Q: What are the target and the starting binder?

A: The target is the bacterial RNA-binding protein KhpA, possibly a single domain of it: MELISFIVVNLVDKPENVTVDLVRKADREVYQVKVDAEDLGKVIGKGGQTARALRTLLTAATSQDEQRIGLEIVE

The starting binder is a nanobody: EVQLVESGGGLVQAGGSLRLFCAASGFTIGDYFTAWLRQAPGKRREWVALIFIDGRTFYADSVKDRFTISRDNAKNTVSLQMNSLKPEDTAIYFCARDYPGDGVLWGQGTQVTVSS

Modelled complex:
Amino acid sequence: MELISFIVVNLVDKPENVTVDLVRKADREVYQVKVDAEDLGKVIGKGGQTARALRTLLTAATSQDEQRIGLEIVE
Amino acid sequence: EVQLVESGGGLVQAGGSLRLFCAASGFTIGDYFTAWLRQAPGKRREWVALIFIDGRTFYADSVKDRFTISRDNAKNTVSLQMNSLKPEDTAIYFCARDYPGDGVLWGQGTQVTVSS
Repeated sequence: MELISFIVVNLVDKPENVTVDLVRKADREVYQVKVDAEDLGKVIGKGGQTARALRTLLTAATSQDEQRIGLEIVE
Repeated sequence: EVQLVESGGGLVQAGGSLRLFCAASGFTIGDYFTAWLRQAPGKRREWVALIFIDGRTFYADSVKDRFTISRDNAKNTVSLQMNSLKPEDTAIYFCARDYPGDGVLWGQGTQVTVSS
């Protein structure tokens, strides 16, 4: 949570509107990253590349547990 | 076939410096983000530094101001300059890229050992 929040806050113009929550979905836990609508493209990135980088970091940080924790970017 | 190969590790005295390299084969390194992670014996793998396609960089607090990640598109490499090394920096260092299916493309790792 701290890693994702740190990076997202540094990517956006309105960091005060960023929230990161860990929520339980039916079969797994998911980090929900909420940003201002005007910042959505900065967090997703060209061709989704920034969102993929965030997911890669999350996967790498949790790979020893073999758990799959998802990441959603919401508005 | 896509590959990442780390190099530049070794034994160094505390306070010293090393430069690690991550060489890409089969793809252009500037088209992807690249991360450095490390794993010390008996500890979980932890992130160290990142460089995004647009060149923005981020660092873990434990290495901020001591380590510098950079990319050389002409050599198709990403490097990690490590200064003011401490014994707690001892680890196997890996470079990583995103891979289809939410996977991670890893290199084989390079050992860094910092003696006191």

Numbering is sequential along each chain, with no antibody scheme. All structures here are modeled, so every effect on binding is a prediction, not a measurement.

Q: Where does the nanobody sit?

A: On a mostly helical surface: the target's Leu3 to Leu11 and Gln49 to Ala61, plus a loop from Ser63 to Asp65. The binder's CDRs cover the helices, while its framework Trp47 meets Leu3, Leu37 and Trp106 meet Ala60, and Arg44 and Arg45 reach the loop.

Q: What does p.Val104Thr do in the binder's CDR3?

A: It is predicted to destabilize the complex greatly. Valine rests against the target's Thr56 and Thr59, whereas the variant cannot be placed reliably. Threonine has nearly the same shape, so trading a methyl for a hydroxyl is the likely cost.

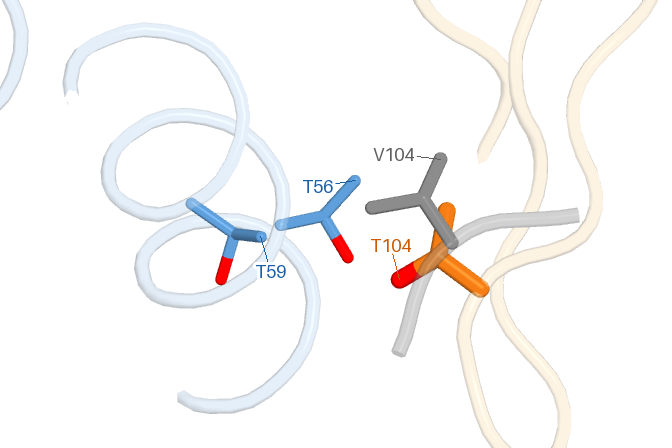
The p.Val104Thr edit near the target's Thr56 and Thr59, with the old side chain gray, the new one orange and target residues blue. Each close-up shows one of several predicted models, with close polar atoms joined by dashes; a bond that most other predictions lack is treated as absent in the text.

Q: And p.Ile53Val, in CDR2?

A: Predicted binding is essentially unchanged, so the starting design stays. Isoleucine leans on the target's Gln49 and the shorter valine only grazes it, suggesting that the extra carbon matters little.

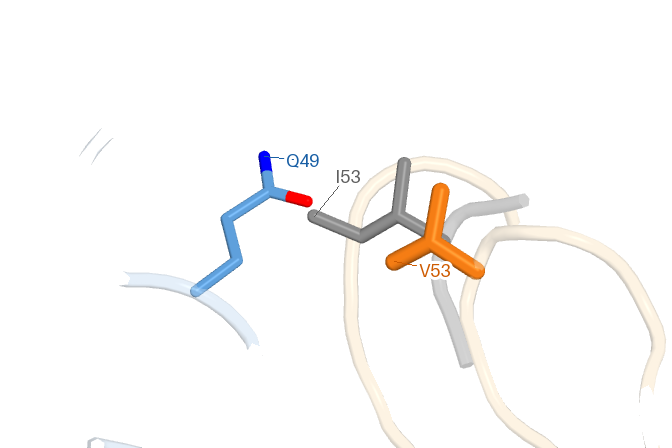
The p.Ile53Val edit beside the target's Gln49.

Q: What about p.Ala35Val/p.Val104Gln?

A: The pair underperforms badly in silico, with no dependable binding pose. The binder's Ala35, in CDR1, only brushes the target's Leu57. Valine might crowd that spot, or polar glutamine might not suit position 104; the trial cannot separate them.

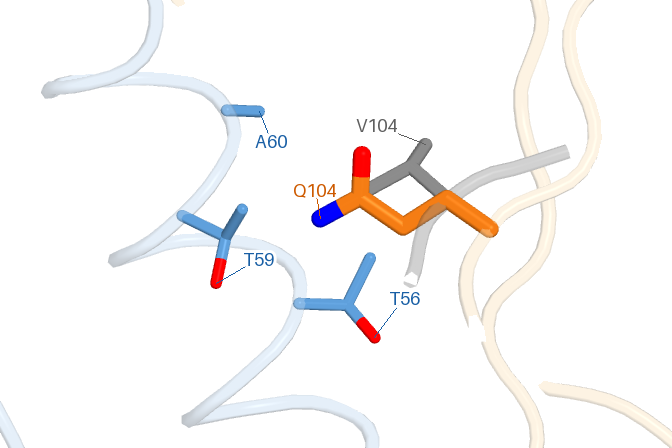
The p.Val104Gln edit, overlaid on the earlier pose, with the target's Thr56, Thr59 and Ala60.

Q: How does p.Phe52Met/p.Ile53Val fare?

A: It is predicted to diminish binding, and its placement is uncertain. The binder's Phe52, in CDR2, lies against the target's Ile7, Thr50 and Ala53. Since Val53 alone is neutral, replacing the flat ring with flexible methionine is the likelier cause.

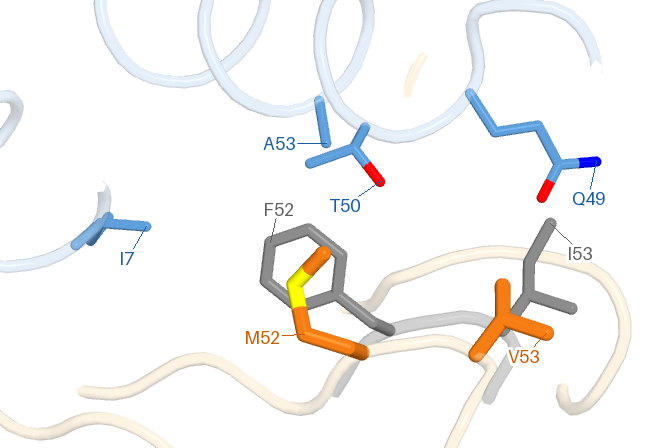
The p.Phe52Met/p.Ile53Val edits with the target's Ile7, Gln49, Thr50 and Ala53.

Q: And p.Phe33Asn/p.Phe52Met?

A: This pair underperforms in silico and has no trustworthy pose. The binder's Phe33, in CDR1, covers the target's Ala53 and Thr56, so both rings flanking Ala53 disappear together. Neither edit can be blamed individually.

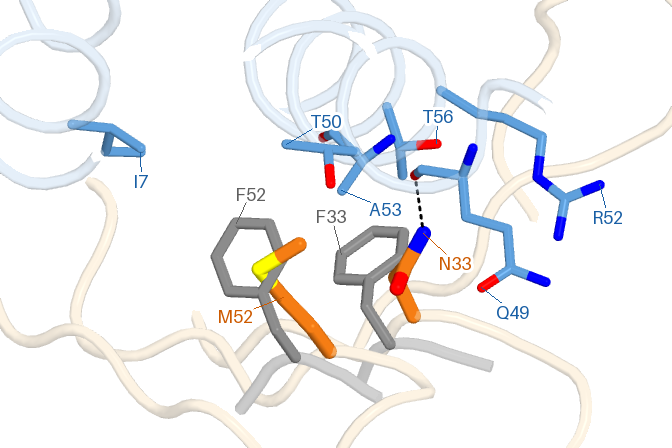
The p.Phe33Asn/p.Phe52Met edits with the target's Ile7, Gln49, Thr50, Arg52, Ala53 and Thr56.

Q: What happens with p.Phe52Ser?

A: Predicted binding diminishes sharply, and the pose is unresolved. Small, polar serine probably cannot fill the space between the target's Ile7, Thr50 and Ala53.

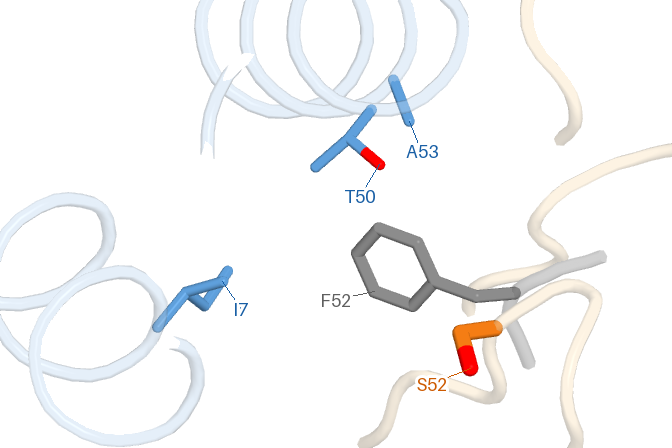
The p.Phe52Ser edit with the target's Ile7, Thr50 and Ala53.

Q: What does p.Arg97Gln do in CDR3?

A: It is predicted to stabilize the complex and becomes the running best. Both side chains merely skim the target's Thr56. The binder's Asp98 now nestles against the target's Arg52, while Phe33 loses Thr56. Removing a positive charge next door may help Asp98 engage that arginine.

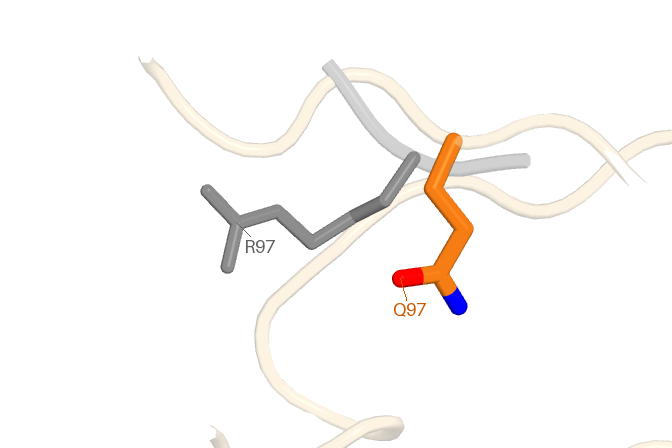
The p.Arg97Gln edit, with no target residue near enough to draw.

Q: With Gln97 in place, what about p.Arg56Phe/p.Val104Phe?

A: A large loss of binding is predicted, with no reliable pose. The binder's Arg56, in CDR2, hydrogen-bonds to the backbone of the target's Asn10, which a phenyl ring cannot do. Val104, now also touching Ala60, becomes much bulkier. Either edit could be responsible.

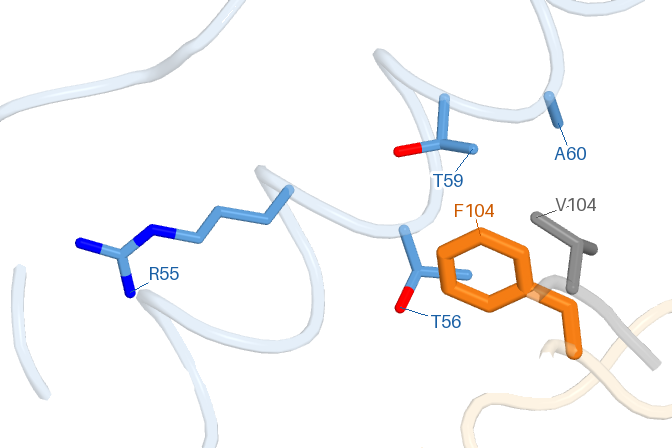
The p.Val104Phe edit with the target's Arg55, Thr56, Thr59 and Ala60.

Q: And p.Val104Tyr?

A: It underperforms the running best in silico. Tyrosine touches the same target residues as valine, Thr56, Thr59 and Ala60, so the contacts do not explain the drop.

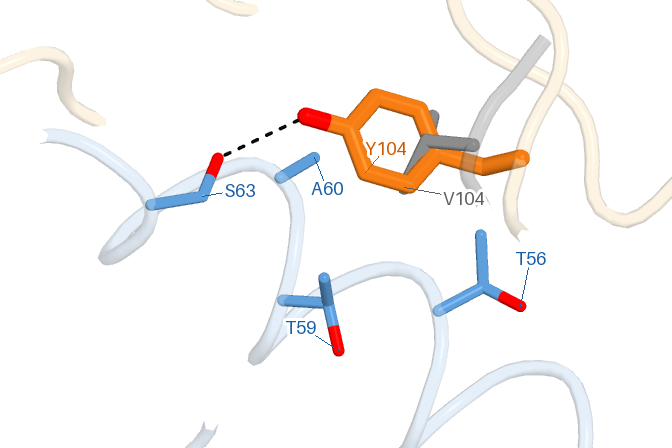
The p.Val104Tyr edit with the target's Thr56, Thr59, Ala60 and Ser63.

Q: What about p.Phe58Tyr, in CDR2?

A: It is predicted to destabilize the complex severely. Phenylalanine sits among the target's Phe6, Ile7, Asn10 and Leu11, but the variant has no settled placement. This largely nonpolar patch may offer a hydroxyl neither room nor a partner.

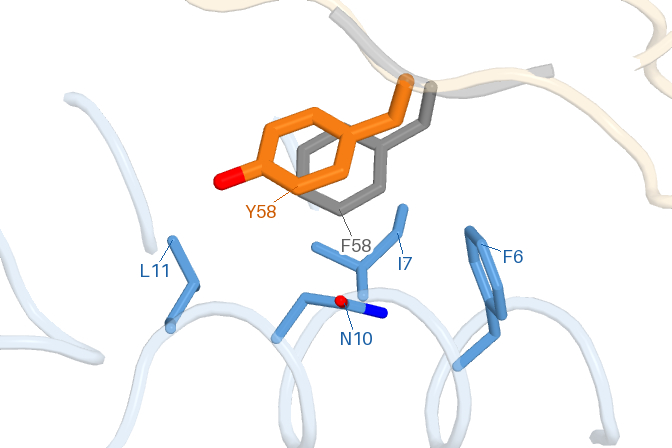
The p.Phe58Tyr edit with the target's Phe6, Ile7, Asn10 and Leu11.

Q: How does p.Arg56Asp do?

A: Binding is predicted to diminish. Aspartate makes no lasting target contact, forfeiting the hydrogen bond to Asn10, probably because it is short and cannot donate one. The binder's Phe52 also loses the target's Thr50, although Arg45 gains a bond to the Ala60 backbone.

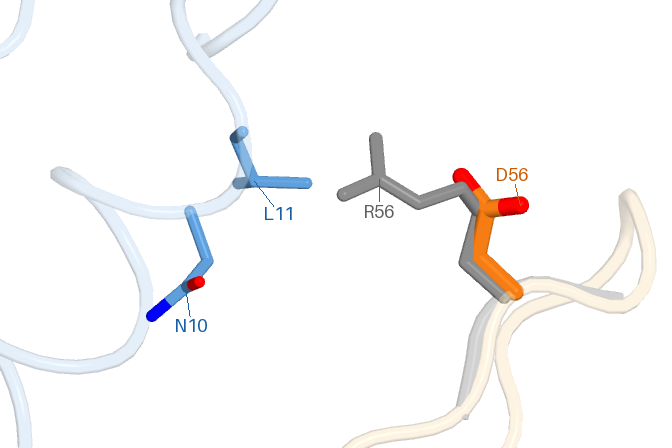
The p.Arg56Asp edit with the target's Asn10 and Leu11.

Q: And p.Phe58Asn?

A: It underperforms by a wide margin in silico, leaving the pose uncertain. Asparagine is smaller than phenylalanine and tyrosine larger, but both add polarity, suggesting that the patch around the target's Ile7 and Leu11 prefers a nonpolar partner.

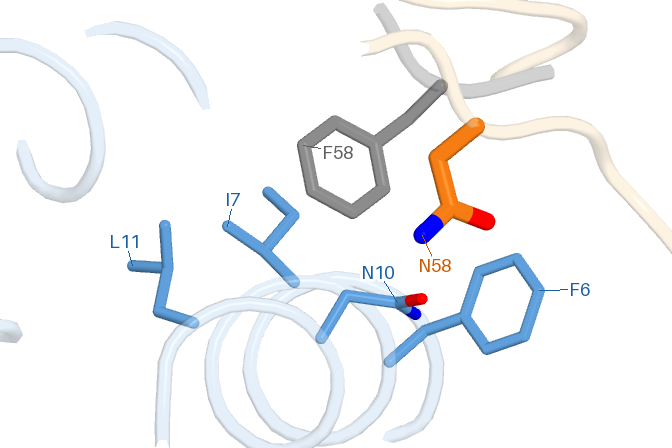
The p.Phe58Asn edit with the target's Phe6, Ile7, Asn10 and Leu11.

Q: What does p.Val104Leu do?

A: It is predicted to destabilize the complex greatly. Leucine keeps only the target's Thr56. The binder's Asp98 gains Ala53, but Gln39 and Arg45 lose their hydrogen bonds to the target's Ser63–Gln64 loop. The longer side chain seems to shift the binder, so being nonpolar is not enough here.

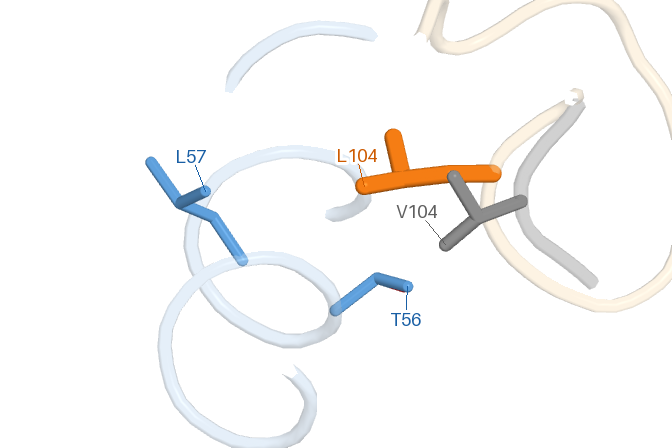
The p.Val104Leu edit, with the old binder overlaid on the new pose, near the target's Thr56 and Leu57.

Q: And p.Phe52Tyr?

A: Predicted binding diminishes steeply, and no credible pose emerges. The ring survives, so the likely problem is burying a hydroxyl near the target's Ile7, Thr50 and Ala53.

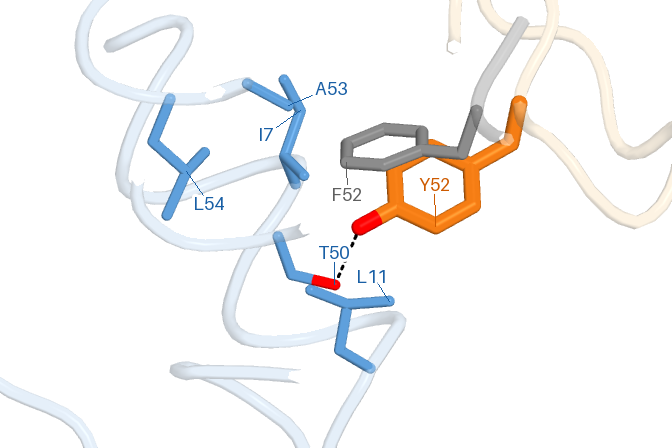
The p.Phe52Tyr edit with the target's Ile7, Leu11, Thr50, Ala53 and Leu54.

Q: How about p.Val104Ser?

A: It underperforms in silico. Serine trades valine's packing for a hydrogen bond to the backbone of the target's Thr56. The binder's Leu37 gains Ala61 and Arg45 bonds to the Ala60 backbone, but Phe52 and Phe58 both lose Ile7. The new contacts apparently do not repay the lost packing.

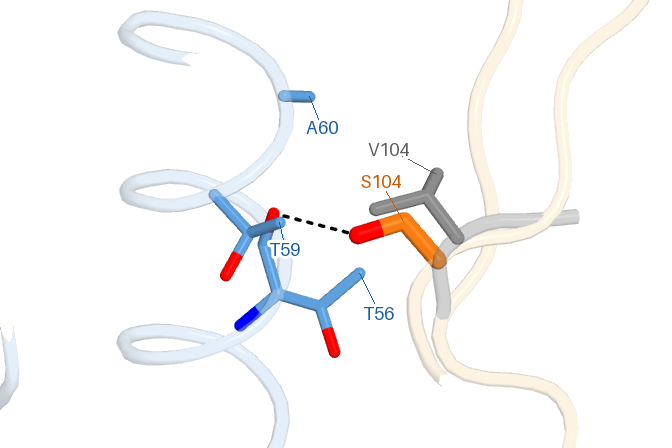
The p.Val104Ser edit with the target's Thr56, Thr59 and Ala60.

Q: What about p.Phe33Met/p.Ile53Val?

A: The pair is predicted to boost binding and becomes the running best. Phe33 at this stage touches the target's Ala53 and Leu57; methionine keeps both and adds Thr56, while Val53 holds Gln49. The binder's Trp47 gains Leu57 and Asp98 gains Ala53, though Phe52 loses Thr50. Flexible methionine may follow the helix better, but it is never tried alone.

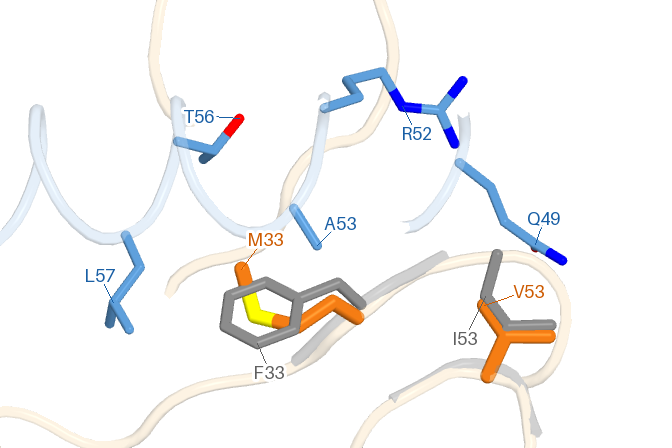
The p.Phe33Met/p.Ile53Val edits with the target's Gln49, Arg52, Ala53, Thr56 and Leu57.

Q: Building on that, what does p.Leu50Asp do in CDR2?

A: It outperforms the running best in silico and replaces it. Leucine touches the target's Ile7 and Leu57, aspartate only Leu57. The binder's Phe52 gains Thr50 and Leu57, while Trp47 loses Leu57. A smaller neighbor may let Phe52 settle in, though the contacts do not explain why a charge is tolerated.

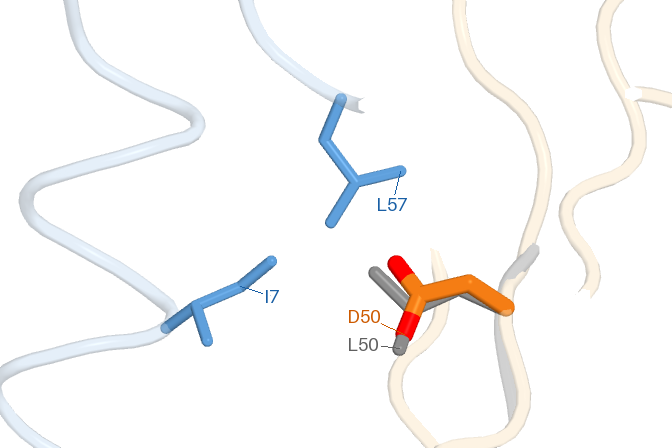
The p.Leu50Asp edit with the target's Ile7 and Leu57.

Q: And p.Asp98Ser, in CDR3?

A: It is predicted to destabilize the complex. Serine still touches the target's Arg52 and Thr56 but loses Ala53 and the salt bridge to Arg52, so the negative charge probably matters.

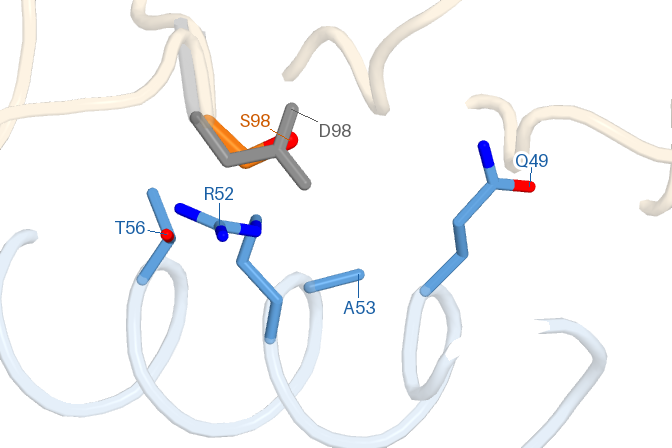
The p.Asp98Ser edit with the target's Gln49, Arg52, Ala53 and Thr56.

Q: What happens with p.Asp50Tyr?

A: It underperforms heavily in silico. Tyrosine reaches the target's Ile7 as well as Leu57, and the binder's Arg45 gains a hydrogen bond to Ser63. However, Phe52 loses Ile7 and Leu57, and Phe58 loses Ile7. The bulky ring appears to displace better-fitting neighbors.

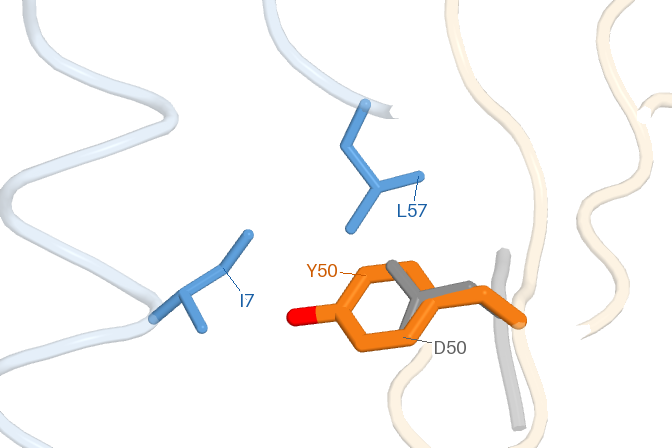
The p.Asp50Tyr edit with the target's Ile7 and Leu57.

Q: Which design is best overall?

A: The one carrying p.Phe33Met/p.Leu50Asp/p.Ile53Val/p.Arg97Gln, which far outperforms the start in silico and has a confidently modeled interface: EVQLVESGGGLVQAGGSLRLFCAASGFTIGDYMTAWLRQAPGKRREWVADIFVDGRTFYADSVKDRFTISRDNAKNTVSLQMNSLKPEDTAIYFCAQDYPGDGVLWGQGTQVTVSS

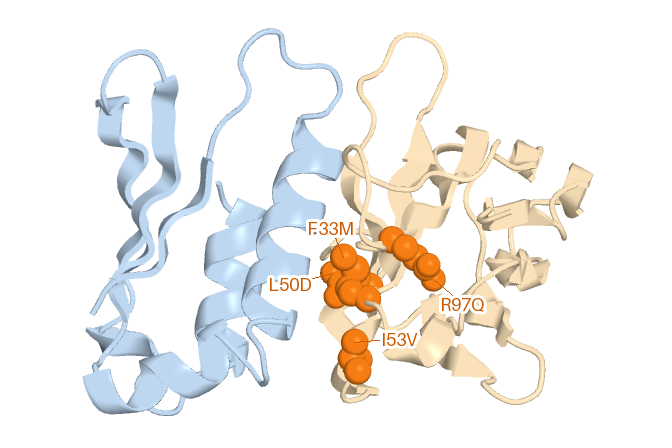
The whole final complex, with the target pale blue, the binder pale orange and the changed side chains as orange spheres.

Q: What does this target want from a binder?

A: The predictions favor phenylalanine at binder positions 52 and 58, covering the nonpolar surface around the target's Ile7, and compact valine at 104, against Thr56, Thr59 and Ala60. They favor Asp98 opposite the target's Arg52, neutral glutamine over arginine at 97, and arginine over aspartate at 56. Short aspartate suits position 50, and methionine at 33 works alongside Val53. The framework's contacts with the target's Leu3, Ala60, Gln64 and Asp65 persist, though no edit tests them directly.

They disfavor polar groups at 52 and 58, even a single hydroxyl, larger or more polar side chains at 104, a bulky ring at 50, and loss of the charge at 98.